# Mutational analysis of an antibody Fv designed against a NIPSNAP protein

The target is a NIPSNAP domain-containing protein from Chloroflexota, possibly a single domain of it.

Target sequence: MDQMRSYTINKGMMDSWIKLFESGIKPAHEAVGMPVVATWVNADHNQFIWVRRFPDGADVPAKESEFRESEGFKSLGTQPGDHIAKMDVQNLEQGKLAA

Starting Fv, with each chain numbered sequentially: VH: EVQLQQSGPELVQPGASVKISCKTSGYTFTKGAMHWVKQSHGKSLEWIGGILTRSDKTSYKQSFKDKATLTVDKSSSTAYMELNSLTSEDSAVYYCATIGLRYWGQGTLVTVSA VL: DILLTQSPAILSVSPGERVSFSCRASQSVLDELHWFQQRINGSPRLLIEYITNLASGIPSRFSGSGSGTDFTLTINSVESEDIADYYCQQSYGDGRTFGSGTKLEIK

The two are predicted to dock like this:
Amino acid sequence: MDQMRSYTINKGMMDSWIKLFESGIKPAHEAVGMPVVATWVNADHNQFIWVRRFPDGADVPAKESEFRESEGFKSLGTQPGDHIAKMDVQNLEQGKLAA
Amino acid sequence: EVQLQQSGPELVQPGASVKISCKTSGYTFTKGAMHWVKQSHGKSLEWIGGILTRSDKTSYKQSFKDKATLTVDKSSSTAYMELNSLTSEDSAVYYCATIGLRYWGQGTLVTVSA
Amino acid sequence: DILLTQSPAILSVSPGERVSFSCRASQSVLDELHWFQQRINGSPRLLIEYITNLASGIPSRFSGSGSGTDFTLTINSVESEDIADYYCQQSYGDGRTFGSGTKLEIK
């Protein structure tokens, strides 16, 4: 299962956010087996859109709790939240496209 | 099935210490934190702290840093909370909870006699 | 120090009525707001996590809404088994805080 997350980033903080994401958030996800699949920044440069992947058959709420309580993520403190004005989250199933 | 089984009620004298156990089953003990919560009679819930069960790293609410000590025994999948220097203000029900606060123990009543 | 203010302290309703519980945070907690039920002599029970996500085994008459600092738990049609205390809880940052609770009474 993949999860798309759309973050509105506080004004002037996108470059700082990207550095934090690359140095901390992405490695913290990899450490618990929830790899970052893709990232985007919108044309107005105020939204960061990204997808993370859960292991096949995972209990998604339990895996989210494992991540949020992991050493890698907790070491970031309030830094992630300090950048984020708004969060939108969608759970995604694989699209059934013709082969 | 996730289960958290706490040790039984304690009646203790002021100044003593007590150690409450929380034995777990039905999930991977080392993948997260164990949290402890206090509820005094007629009052709301108060988070005491948590322990990362893999690394033993602890985090405490400031008011509990000198009161509570959290430990784990990985070989028995059991978490412990020790409360020291007990006073009547420590009389409460104490809960363990895990996978965030999704699964809860049954609570342990601690009564500190006058 | 994130404070969660719940209002009212007591809600008294008839069976089948719609009821809403209010929780207000002293600062933004993003999506880190959760709701618990505690029946008399029982342990807290997770109802809703991350504002809107119904926990496993919780009836669909429960729902959550809100954002940032203002959050609402709603029971669409109250049943007698819903007599309990209800708490909001935040997990933003390193600490966790519970609200003071709202007691639900059935007339």
């Amino acid at each position: 299962m993949d999860q798309m997350r759309s973050y509105t980033i506080n004004k002037g903080m996108m470059d700082s956010w990207i550095k934090l994401f690359e140095s901390g958030i992405k490695p913290a996800h990899e450490a618990v087996g929830m790899p970052v699949v893709a990232t985007w920044v919108n044309a107005d440069h105020n939204q960061f859109i990204w997808v993370r992947r859960f292991p096949d058959g995972a209990d998604v709420p339990a895996k989210e709790s494992e991540f949020r309580e992991s050493e890698g993520f907790k070491s970031l403190g309030t830094q992630p939240g300090d950048h984020i004005a708004k969060m939108d989250v969608q759970n995604l199933e694989q699209g059934k496209l013709a082969a | 099935e996730v289960q958290l089984q706490q040790s039984g009620p304690e009646l203790v004298q002021p100044g003593a210490s007590v150690k409450i156990s929380c034995k777990t089953s039905g999930y991977t003990f080392t993948k997260g934190a164990m949290h402890w919560v206090k509820q005094s009679h007629g009052k709301s819930l108060e988070w005491i702290g948590g322990i990362l069960t893999r690394s033993d790293k602890t985090s405490y609410k400031q008011s509990f840093k000198d009161k509570a000590t959290l430990t784990v025994d990985k070989s028995s999948s059991t978490a412990y909370m020790e409360l020291n220097s007990l006073t009547s203000e420590d009389s409460a029900v104490y809960y363990c909870a895990t996978i965030g606060l999704r699964y809860w123990g049954q609570g342990t009543l601690v009564t500190v006699s006058a | 120090d994130i404070l969660l203010t719940q209002s009212p302290a007591i809600l008294s309703v008839s069976p089948g009525e719609r009821v809403s519980f209010s929780c207000r945070a002293s600062q933004s907690v993003l999506d880190e707001l959760h709701w618990f039920q505690q029946r008399i002599n029982g342990s807290p029970r997770l109802l809703i996590e991350y504002i809107t996500n119904l926990a496993s085994g919780i009836p669909s008459r429960f729902s959550g809404s809100g954002s940032g600092t203002d959050f609402t738990l709603t029971i669409n049609s109250v049943e007698s088994e819903d007599i309990a205390d209800y708490y909001c809880q935040q997990s933003y940052g390193d600490g966790r805080t519970f609200g003071s609770g709202t007691k639900l009474e059935i007339k």

Every structure and binding outcome described here comes from computation, and none from measurement.

## The CDR3 loops and their surroundings

The first candidate mutates H:Gly100 to Ile, L:Tyr92 to Pro, L:Asp94 to Leu and L:Arg96 to Gly (H: and L: mark the heavy and light chains, and target residues have no prefix). In CDR-H3, H:Gly100 grazes Ser65 and Glu69. In CDR-L3, L:Tyr92 rests on Gly81, L:Asp94 brushes Lys74 and L:Arg96 forms a salt bridge with Glu69. The combination weakens predicted binding, and the starting design remains the incumbent, the best design so far. No reliable pose emerges. Losing the salt bridge or the aromatic ring could be responsible, as could crowding at the former glycine.

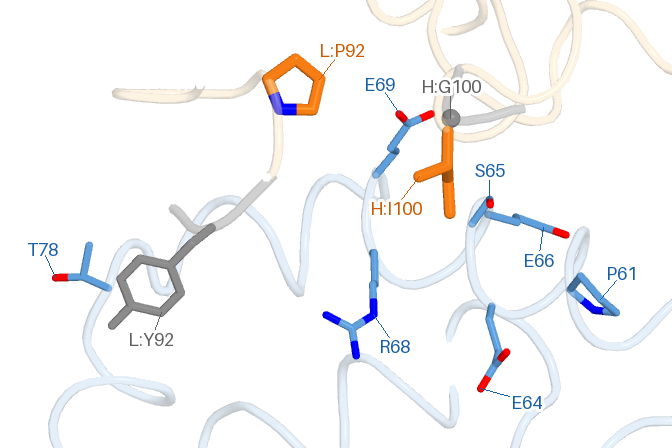
H:Gly100 to Ile and L:Tyr92 to Pro, overlaid on the earlier pose near Ser65, Glu69 and Thr78, with old side chains gray, new ones orange and target residues blue. Only one of the repeated predictions is pictured each time, with dashes for its possible hydrogen bonds; some don't hold up in repeat predictions, and the text doesn't count them.

The next candidate changes L:Thr52 to Ser, at a CDR-L2 position with no steady target contact. Following this mutation, the Fv is predicted to bind about as strongly as before, and the incumbent stays. Serine makes no contact either, so the missing methyl group probably matters little.

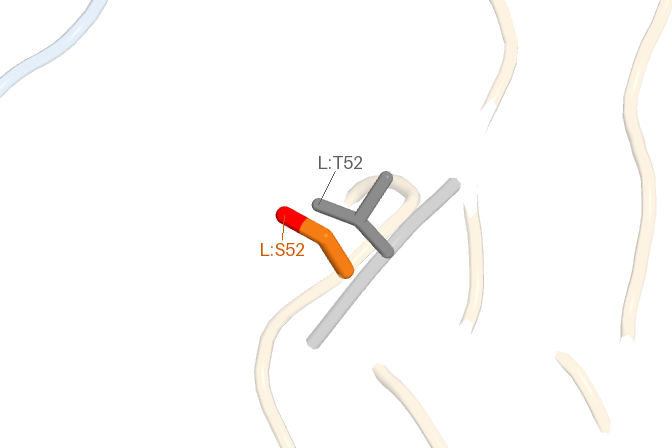
L:Thr52 to Ser, with no target residue near enough to draw.

Another candidate pairs H:Lys31 to Arg with H:Gly100 to Leu. The CDR-H1 lysine lies against Glu66, close to the like charge of Lys63, while the glycine skims Ser65 and Glu69. The net prediction is much poorer binding, and the pair is dropped. The complex cannot be modelled with confidence. Arginine preserves the charge, so suspicion falls on leucine, which may not fit against the target helix.

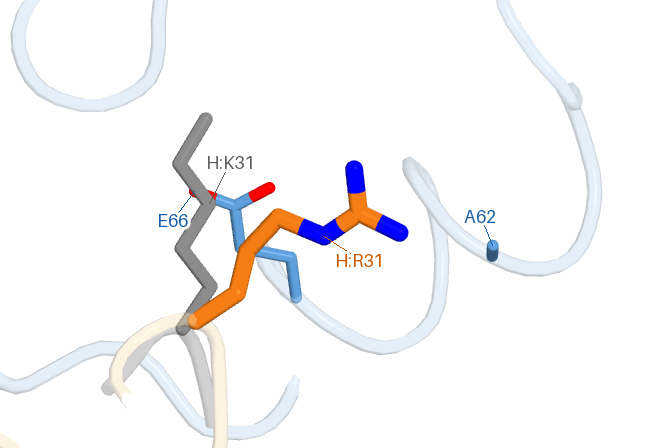
H:Lys31 to Arg, shown with Ala62 and Glu66.

## The CDR1 and CDR2 loops

In CDR-H2, mutating H:Ser55 to Lys replaces a hydrogen-bond partner of Glu71. The models point to a probable large loss in affinity, so serine is kept. No dependable pose is found, and the contacts do not explain why, since lysine should complement a glutamate. The longer side chain may lack room.

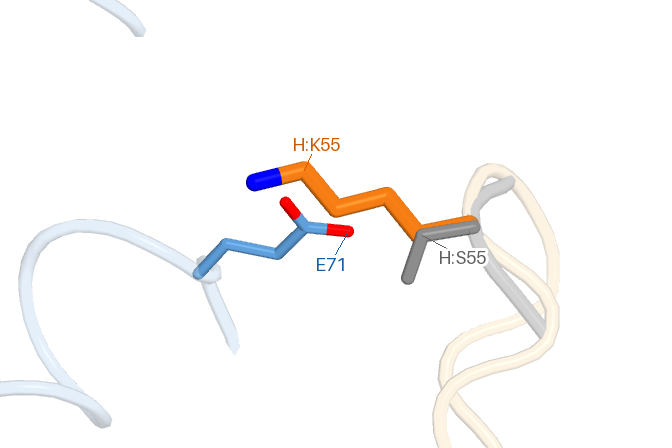
H:Ser55 to Lys, overlaid on the earlier pose beside Glu71.

The following candidate combines H:Gly32 to Gln with L:Leu30 to Ile. The CDR-H1 glycine only just reaches Glu69, and the CDR-L1 leucine sits against Ile84 and Met87. It would seem that the pair leaves predicted affinity higher, and this candidate becomes the incumbent. H:Gln32 hydrogen-bonds to Ser65 and the backbone of Ala62, while L:Ile30 stays on Met87. Elsewhere, L:Tyr92 gains packing on Thr78 and hydrogen bonds to the side chain and backbone of Asp82, although H:Ala33 loses its backbone bond to Glu69. An amide reaching polar groups that glycine could not is a plausible source of the gain, but neither mutation is tested alone.

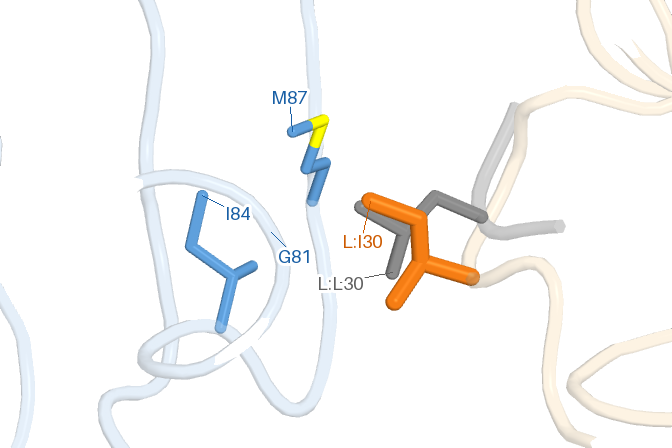
L:Leu30 to Ile, shown with Gly81, Ile84 and Met87.

Mutating H:Thr53 to Ala alters a CDR-H2 residue with no lasting hold on the target. The takeaway is that predicted binding holds steady, and the mutation is not adopted. Alanine also stays clear of the target. L:Asp31 gains a salt bridge with Arg68, while H:Ala33 loses contact with Glu69, and both H:Leu52 and H:Ser55 let go of Glu71. These changes may offset one another, or the Glu71 contacts may contribute little.

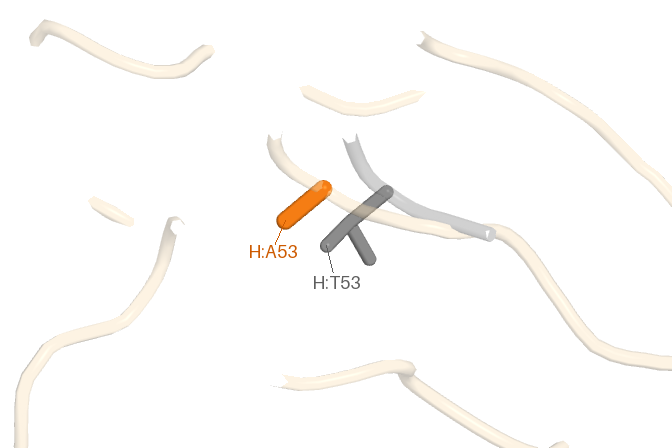
H:Thr53 to Ala, with no target residue within drawing range.

A further candidate changes L:Leu54 to Ser in CDR-L2, again away from any steady contact. This has essentially no effect on predicted binding, and the incumbent stands. Serine does not engage the target, and L:Tyr92 loses its bond to the Asp82 backbone at no evident cost.

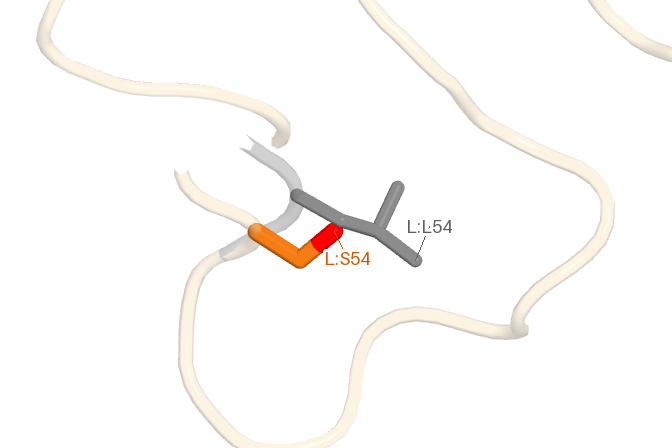
L:Leu54 to Ser, with no target residue close enough to show.

H:Lys31 to Arg now appears alone, replacing the lysine that lies on Glu66 near Lys63. Following the mutation, the Fv is expected to bind about as strongly as before, so lysine stays. Arginine reproduces both interactions, while H:Gln32 loses its bond to Ser65. This tolerance suggests that H:Gly100 to Leu caused the earlier loss, although the background has since changed.

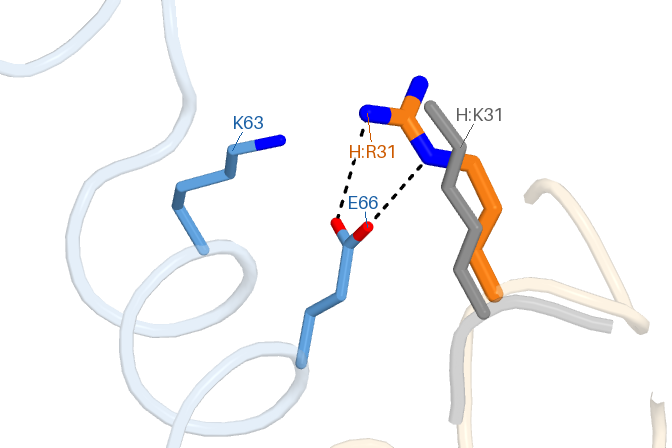
H:Lys31 to Arg, shown with Lys63 and Glu66.

The next candidate carries H:Met34 to Val, H:Leu52 to Val, L:Tyr50 to Arg and L:Leu54 to Ser. H:Leu52 lies against Glu69, Glu71 and Lys74, L:Tyr50 hydrogen-bonds to Arg68, and the other two have no steady contact. The net prediction is improved binding, and all four pass into the new incumbent. L:Arg50 forms a salt bridge with Glu64, despite sitting near the like charge of Arg68. H:Val52 only brushes Glu69 and Lys74, and H:Lys57 pairs with Glu71 as the H:Ser55 bond disappears. H:Val34 and L:Ser54 remain out of contact. Better charge pairing with the target's glutamates is a likely explanation, but no mutation can be credited individually; only L:Leu54 to Ser has been isolated, and it was neutral.

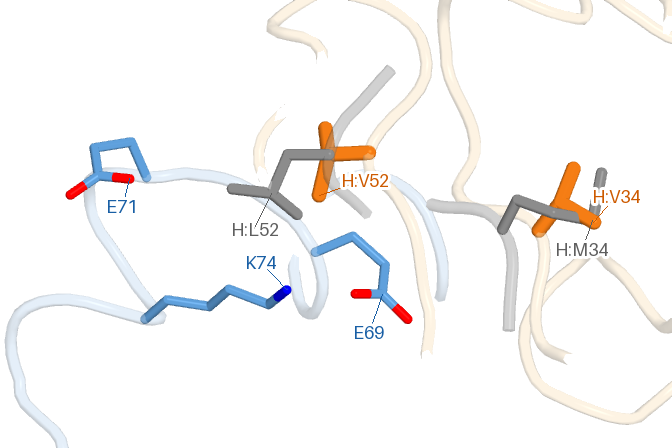
H:Leu52 to Val and H:Met34 to Val, shown with Glu69, Glu71 and Lys74.

H:Lys31 to Arg returns on this background, where the lysine still touches Glu66 near Lys63. The models indicate probably no real difference in affinity, and the incumbent is retained. Arginine keeps these interactions and adds a salt bridge with Glu66. Repulsion from Lys63, or the cost of shedding water, may cancel its benefit.

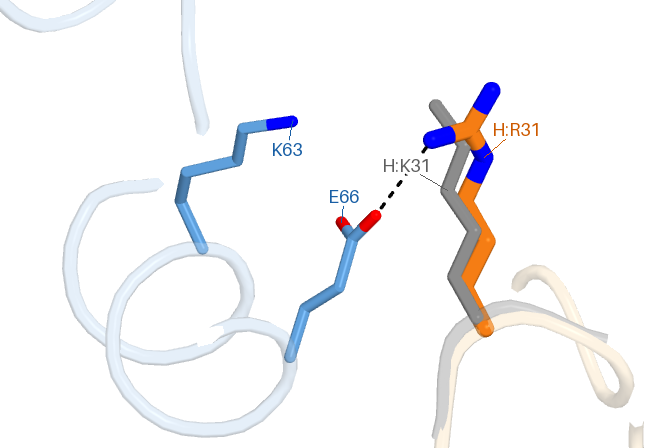
H:Lys31 to Arg, drawn beside Lys63 and Glu66.

## CDR-H3 and the flanking contacts

Within CDR-H3, a candidate joins H:Ile99 to Val with H:Arg102 to Leu. The isoleucine sits on Ala62 and Ser65, and the arginine on Pro61. It would seem that these mutations leave predicted affinity far lower, and both are discarded. There is no trustworthy pose to inspect. Both side chains become shorter and one loses its charge, which may loosen the fit against the helix.

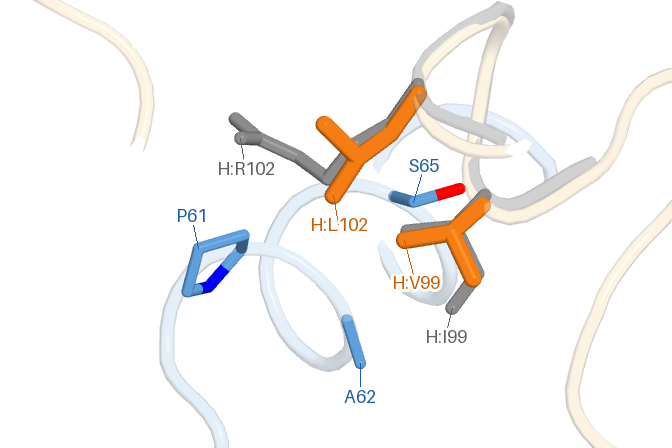
H:Ile99 to Val and H:Arg102 to Leu, overlaid on the earlier pose with Pro61, Ala62 and Ser65.

Mutating L:Ile30 to Phe replaces a residue that now rests on Gly81 and Met87. The takeaway is that predicted binding deteriorates sharply, so isoleucine stays. The model settles on no convincing pose. Because leucine and isoleucine are both accommodated here, the rigid, larger ring is probably a poor fit despite being hydrophobic.

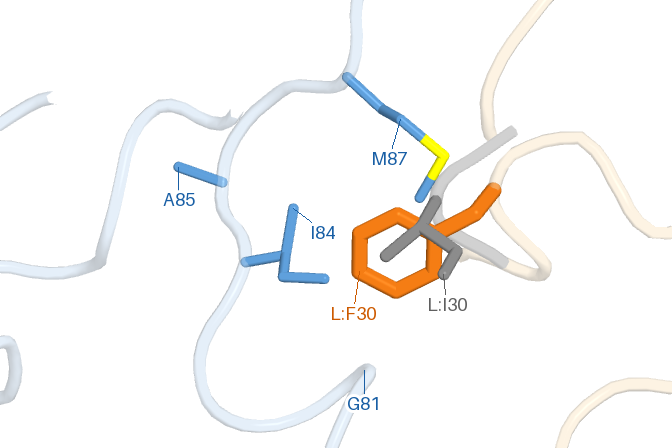
L:Ile30 to Phe, shown with Gly81, Ile84, Ala85 and Met87.

Another candidate combines H:Lys57 to Glu with H:Ile99 to Leu, altering the salt bridge to Glu71 and the packing on Ala62 and Ser65. The pair greatly weakens predicted binding and is not carried forward. The pose becomes uncertain. Glutamate would be expected to repel Glu71, and leucine branches differently from isoleucine, so either could contribute.

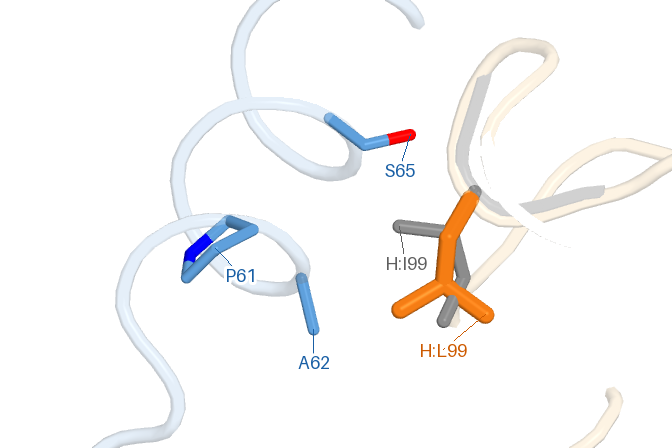
H:Ile99 to Leu, overlaid on the earlier pose with Pro61, Ala62 and Ser65.

The next set comprises H:Ala33 to Pro, H:Lys57 to Arg, L:Asp31 to Val and L:Glu49 to Ser. H:Ala33 touches Glu69, H:Lys57 pairs with Glu71, L:Asp31 lies on Met87, and the framework residue L:Glu49 sits near the like charge of Glu64. Following these mutations, the Fv is predicted to bind far more weakly, and the incumbent stands. No credible pose is obtained. Proline may distort CDR-H1, but the four effects cannot be separated.

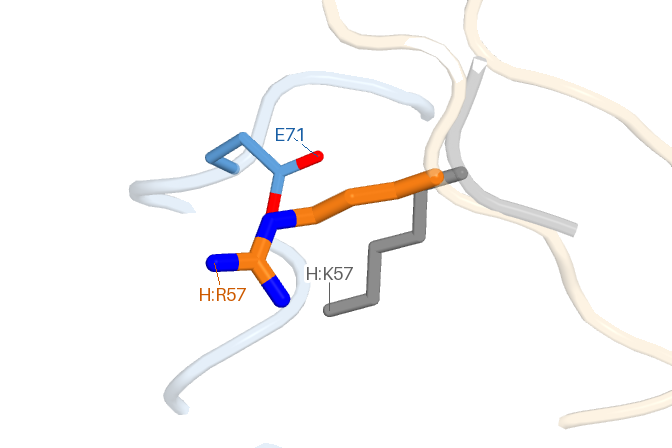
H:Lys57 to Arg, shown with Glu71.

## The surface around CDR-L3

One candidate couples H:Ile99 to Gln with L:Tyr92 to Leu. The isoleucine covers Ala62 and Ser65, while the tyrosine lies on Thr78 and Gly81 and hydrogen-bonds to Asp82 and the Thr78 backbone. The net prediction is much poorer binding, and neither mutation is kept. H:Gln99 retains only Ala62, and L:Leu92, lacking a hydroxyl, only packs against Thr78. H:Lys31 leaves Lys63 and Glu66, and H:Gln32 loses Ser65. New contacts from L:Ile30 to Pro80, L:Asp31 to Arg5 and L:Glu32 to Arg68 evidently do not compensate. The likely cause is a looser hold at both mutated sites, in unknown proportions.

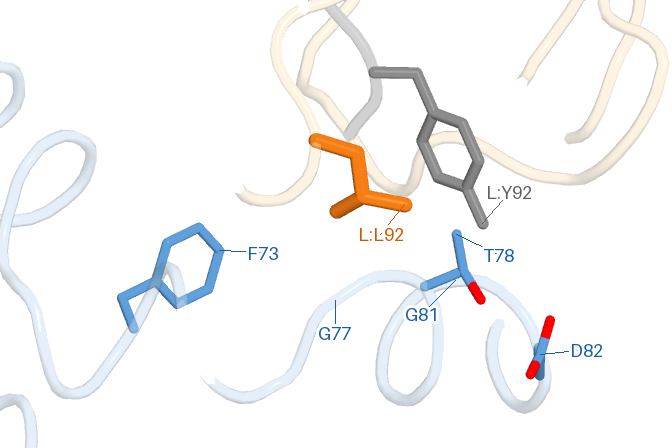
L:Tyr92 to Leu, shown with Phe73, Gly77, Thr78, Gly81 and Asp82.

Mutating L:Arg96 to Glu reverses the charge of a residue that forms a salt bridge with Glu69. The models suggest a probable loss in affinity, so arginine is retained. Glutamate finds no steady partner, and the pose shifts. L:Asp31 pairs with Arg5, and L:Glu32 and L:Ser91 gain contacts with Arg68, but H:Gln32 loses Ser65, H:Ala33 loses Glu69 and L:Tyr92 loses Gly81. This single mutation suggests that the bridge helps position the Fv, consistent with the loss in the candidate that carried glycine here.

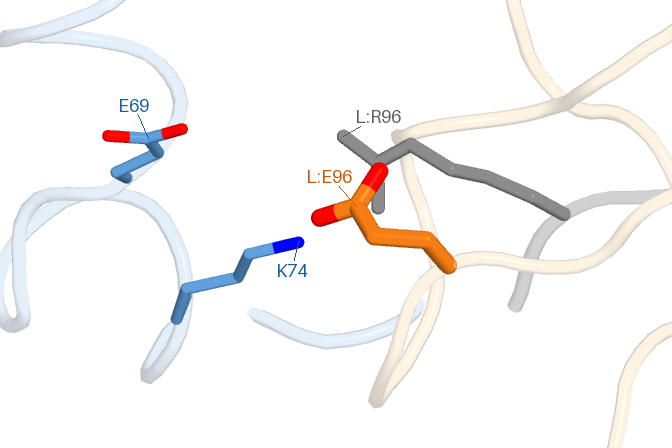
L:Arg96 to Glu, shown with Glu69 and Lys74.

Mutating L:Asp94 to Asn neutralizes a residue that only grazes Lys74. It would seem that this leaves predicted affinity higher, and the candidate becomes the incumbent. Asparagine packs against Lys74 and hydrogen-bonds to its backbone. L:Gly93 gains a backbone bond to Arg68, L:Tyr92 trades the Thr78 backbone for that of Gly81, and L:Arg50 no longer lies close to Arg68. The likely reason is that an amide can donate a hydrogen bond to a backbone carbonyl, which a carboxylate cannot.

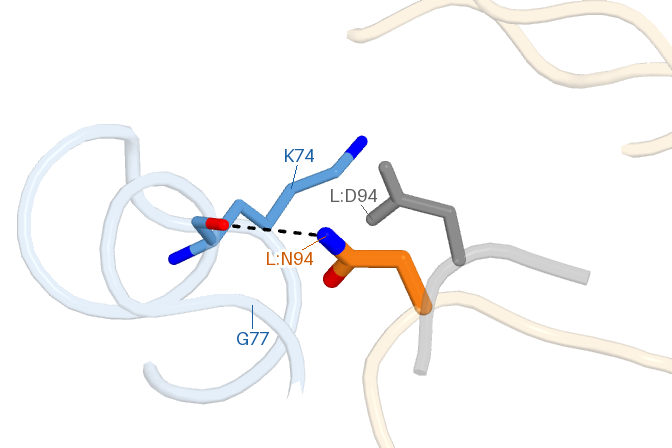
L:Asp94 to Asn, shown with Lys74 and Gly77.

## What the target asks of a binder

This last incumbent is the best design overall, with a confidently modelled interface and far stronger predicted binding than the start. It carries H:Gly32 to Gln, H:Met34 to Val, H:Leu52 to Val, L:Leu30 to Ile, L:Tyr50 to Arg, L:Leu54 to Ser and L:Asp94 to Asn.

Final Fv: VH: EVQLQQSGPELVQPGASVKISCKTSGYTFTKQAVHWVKQSHGKSLEWIGGIVTRSDKTSYKQSFKDKATLTVDKSSSTAYMELNSLTSEDSAVYYCATIGLRYWGQGTLVTVSA VL: DILLTQSPAILSVSPGERVSFSCRASQSVIDELHWFQQRINGSPRLLIERITNSASGIPSRFSGSGSGTDFTLTINSVESEDIADYYCQQSYGNGRTFGSGTKLEIK

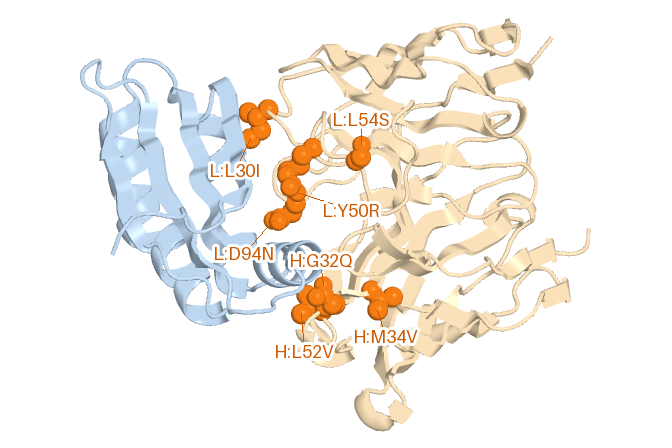
The final complex, with the target pale blue, the binder pale orange and side chains that differ from the start as orange spheres.

The predictions favor complementary charges along the target's helical face: L:Arg96 on Glu69, supported by a hydrogen bond from H:His35, with L:Arg50 on Glu64 and L:Glu32 on Arg68. They also favor neutral hydrogen-bonding side chains that reach the target backbone, namely H:Gln32 at Ala62, L:Asn94 at Lys74 and L:Tyr92 at Gly81 and Asp82. Of these positions, only L:Arg96 and L:Asn94 are supported by single mutations.

Packing appears to depend on shape. The models favor a branched aliphatic residue at L:30 against Ile84 and Met87. On the evidence of combined mutations, they also favor keeping H:Ile99 on Ala62 and Ser65, H:Arg102 on Pro61, and H:Gly100, whose backbone bonds to Ser65. H:31 accepts lysine or arginine, and the substitutions tried at H:53, L:52 and L:54 change little.

The predictions argue against an acid at L:96, phenylalanine at L:30 and lysine at H:55, and, less directly, against bulk at H:100 or removing the tyrosine at L:92.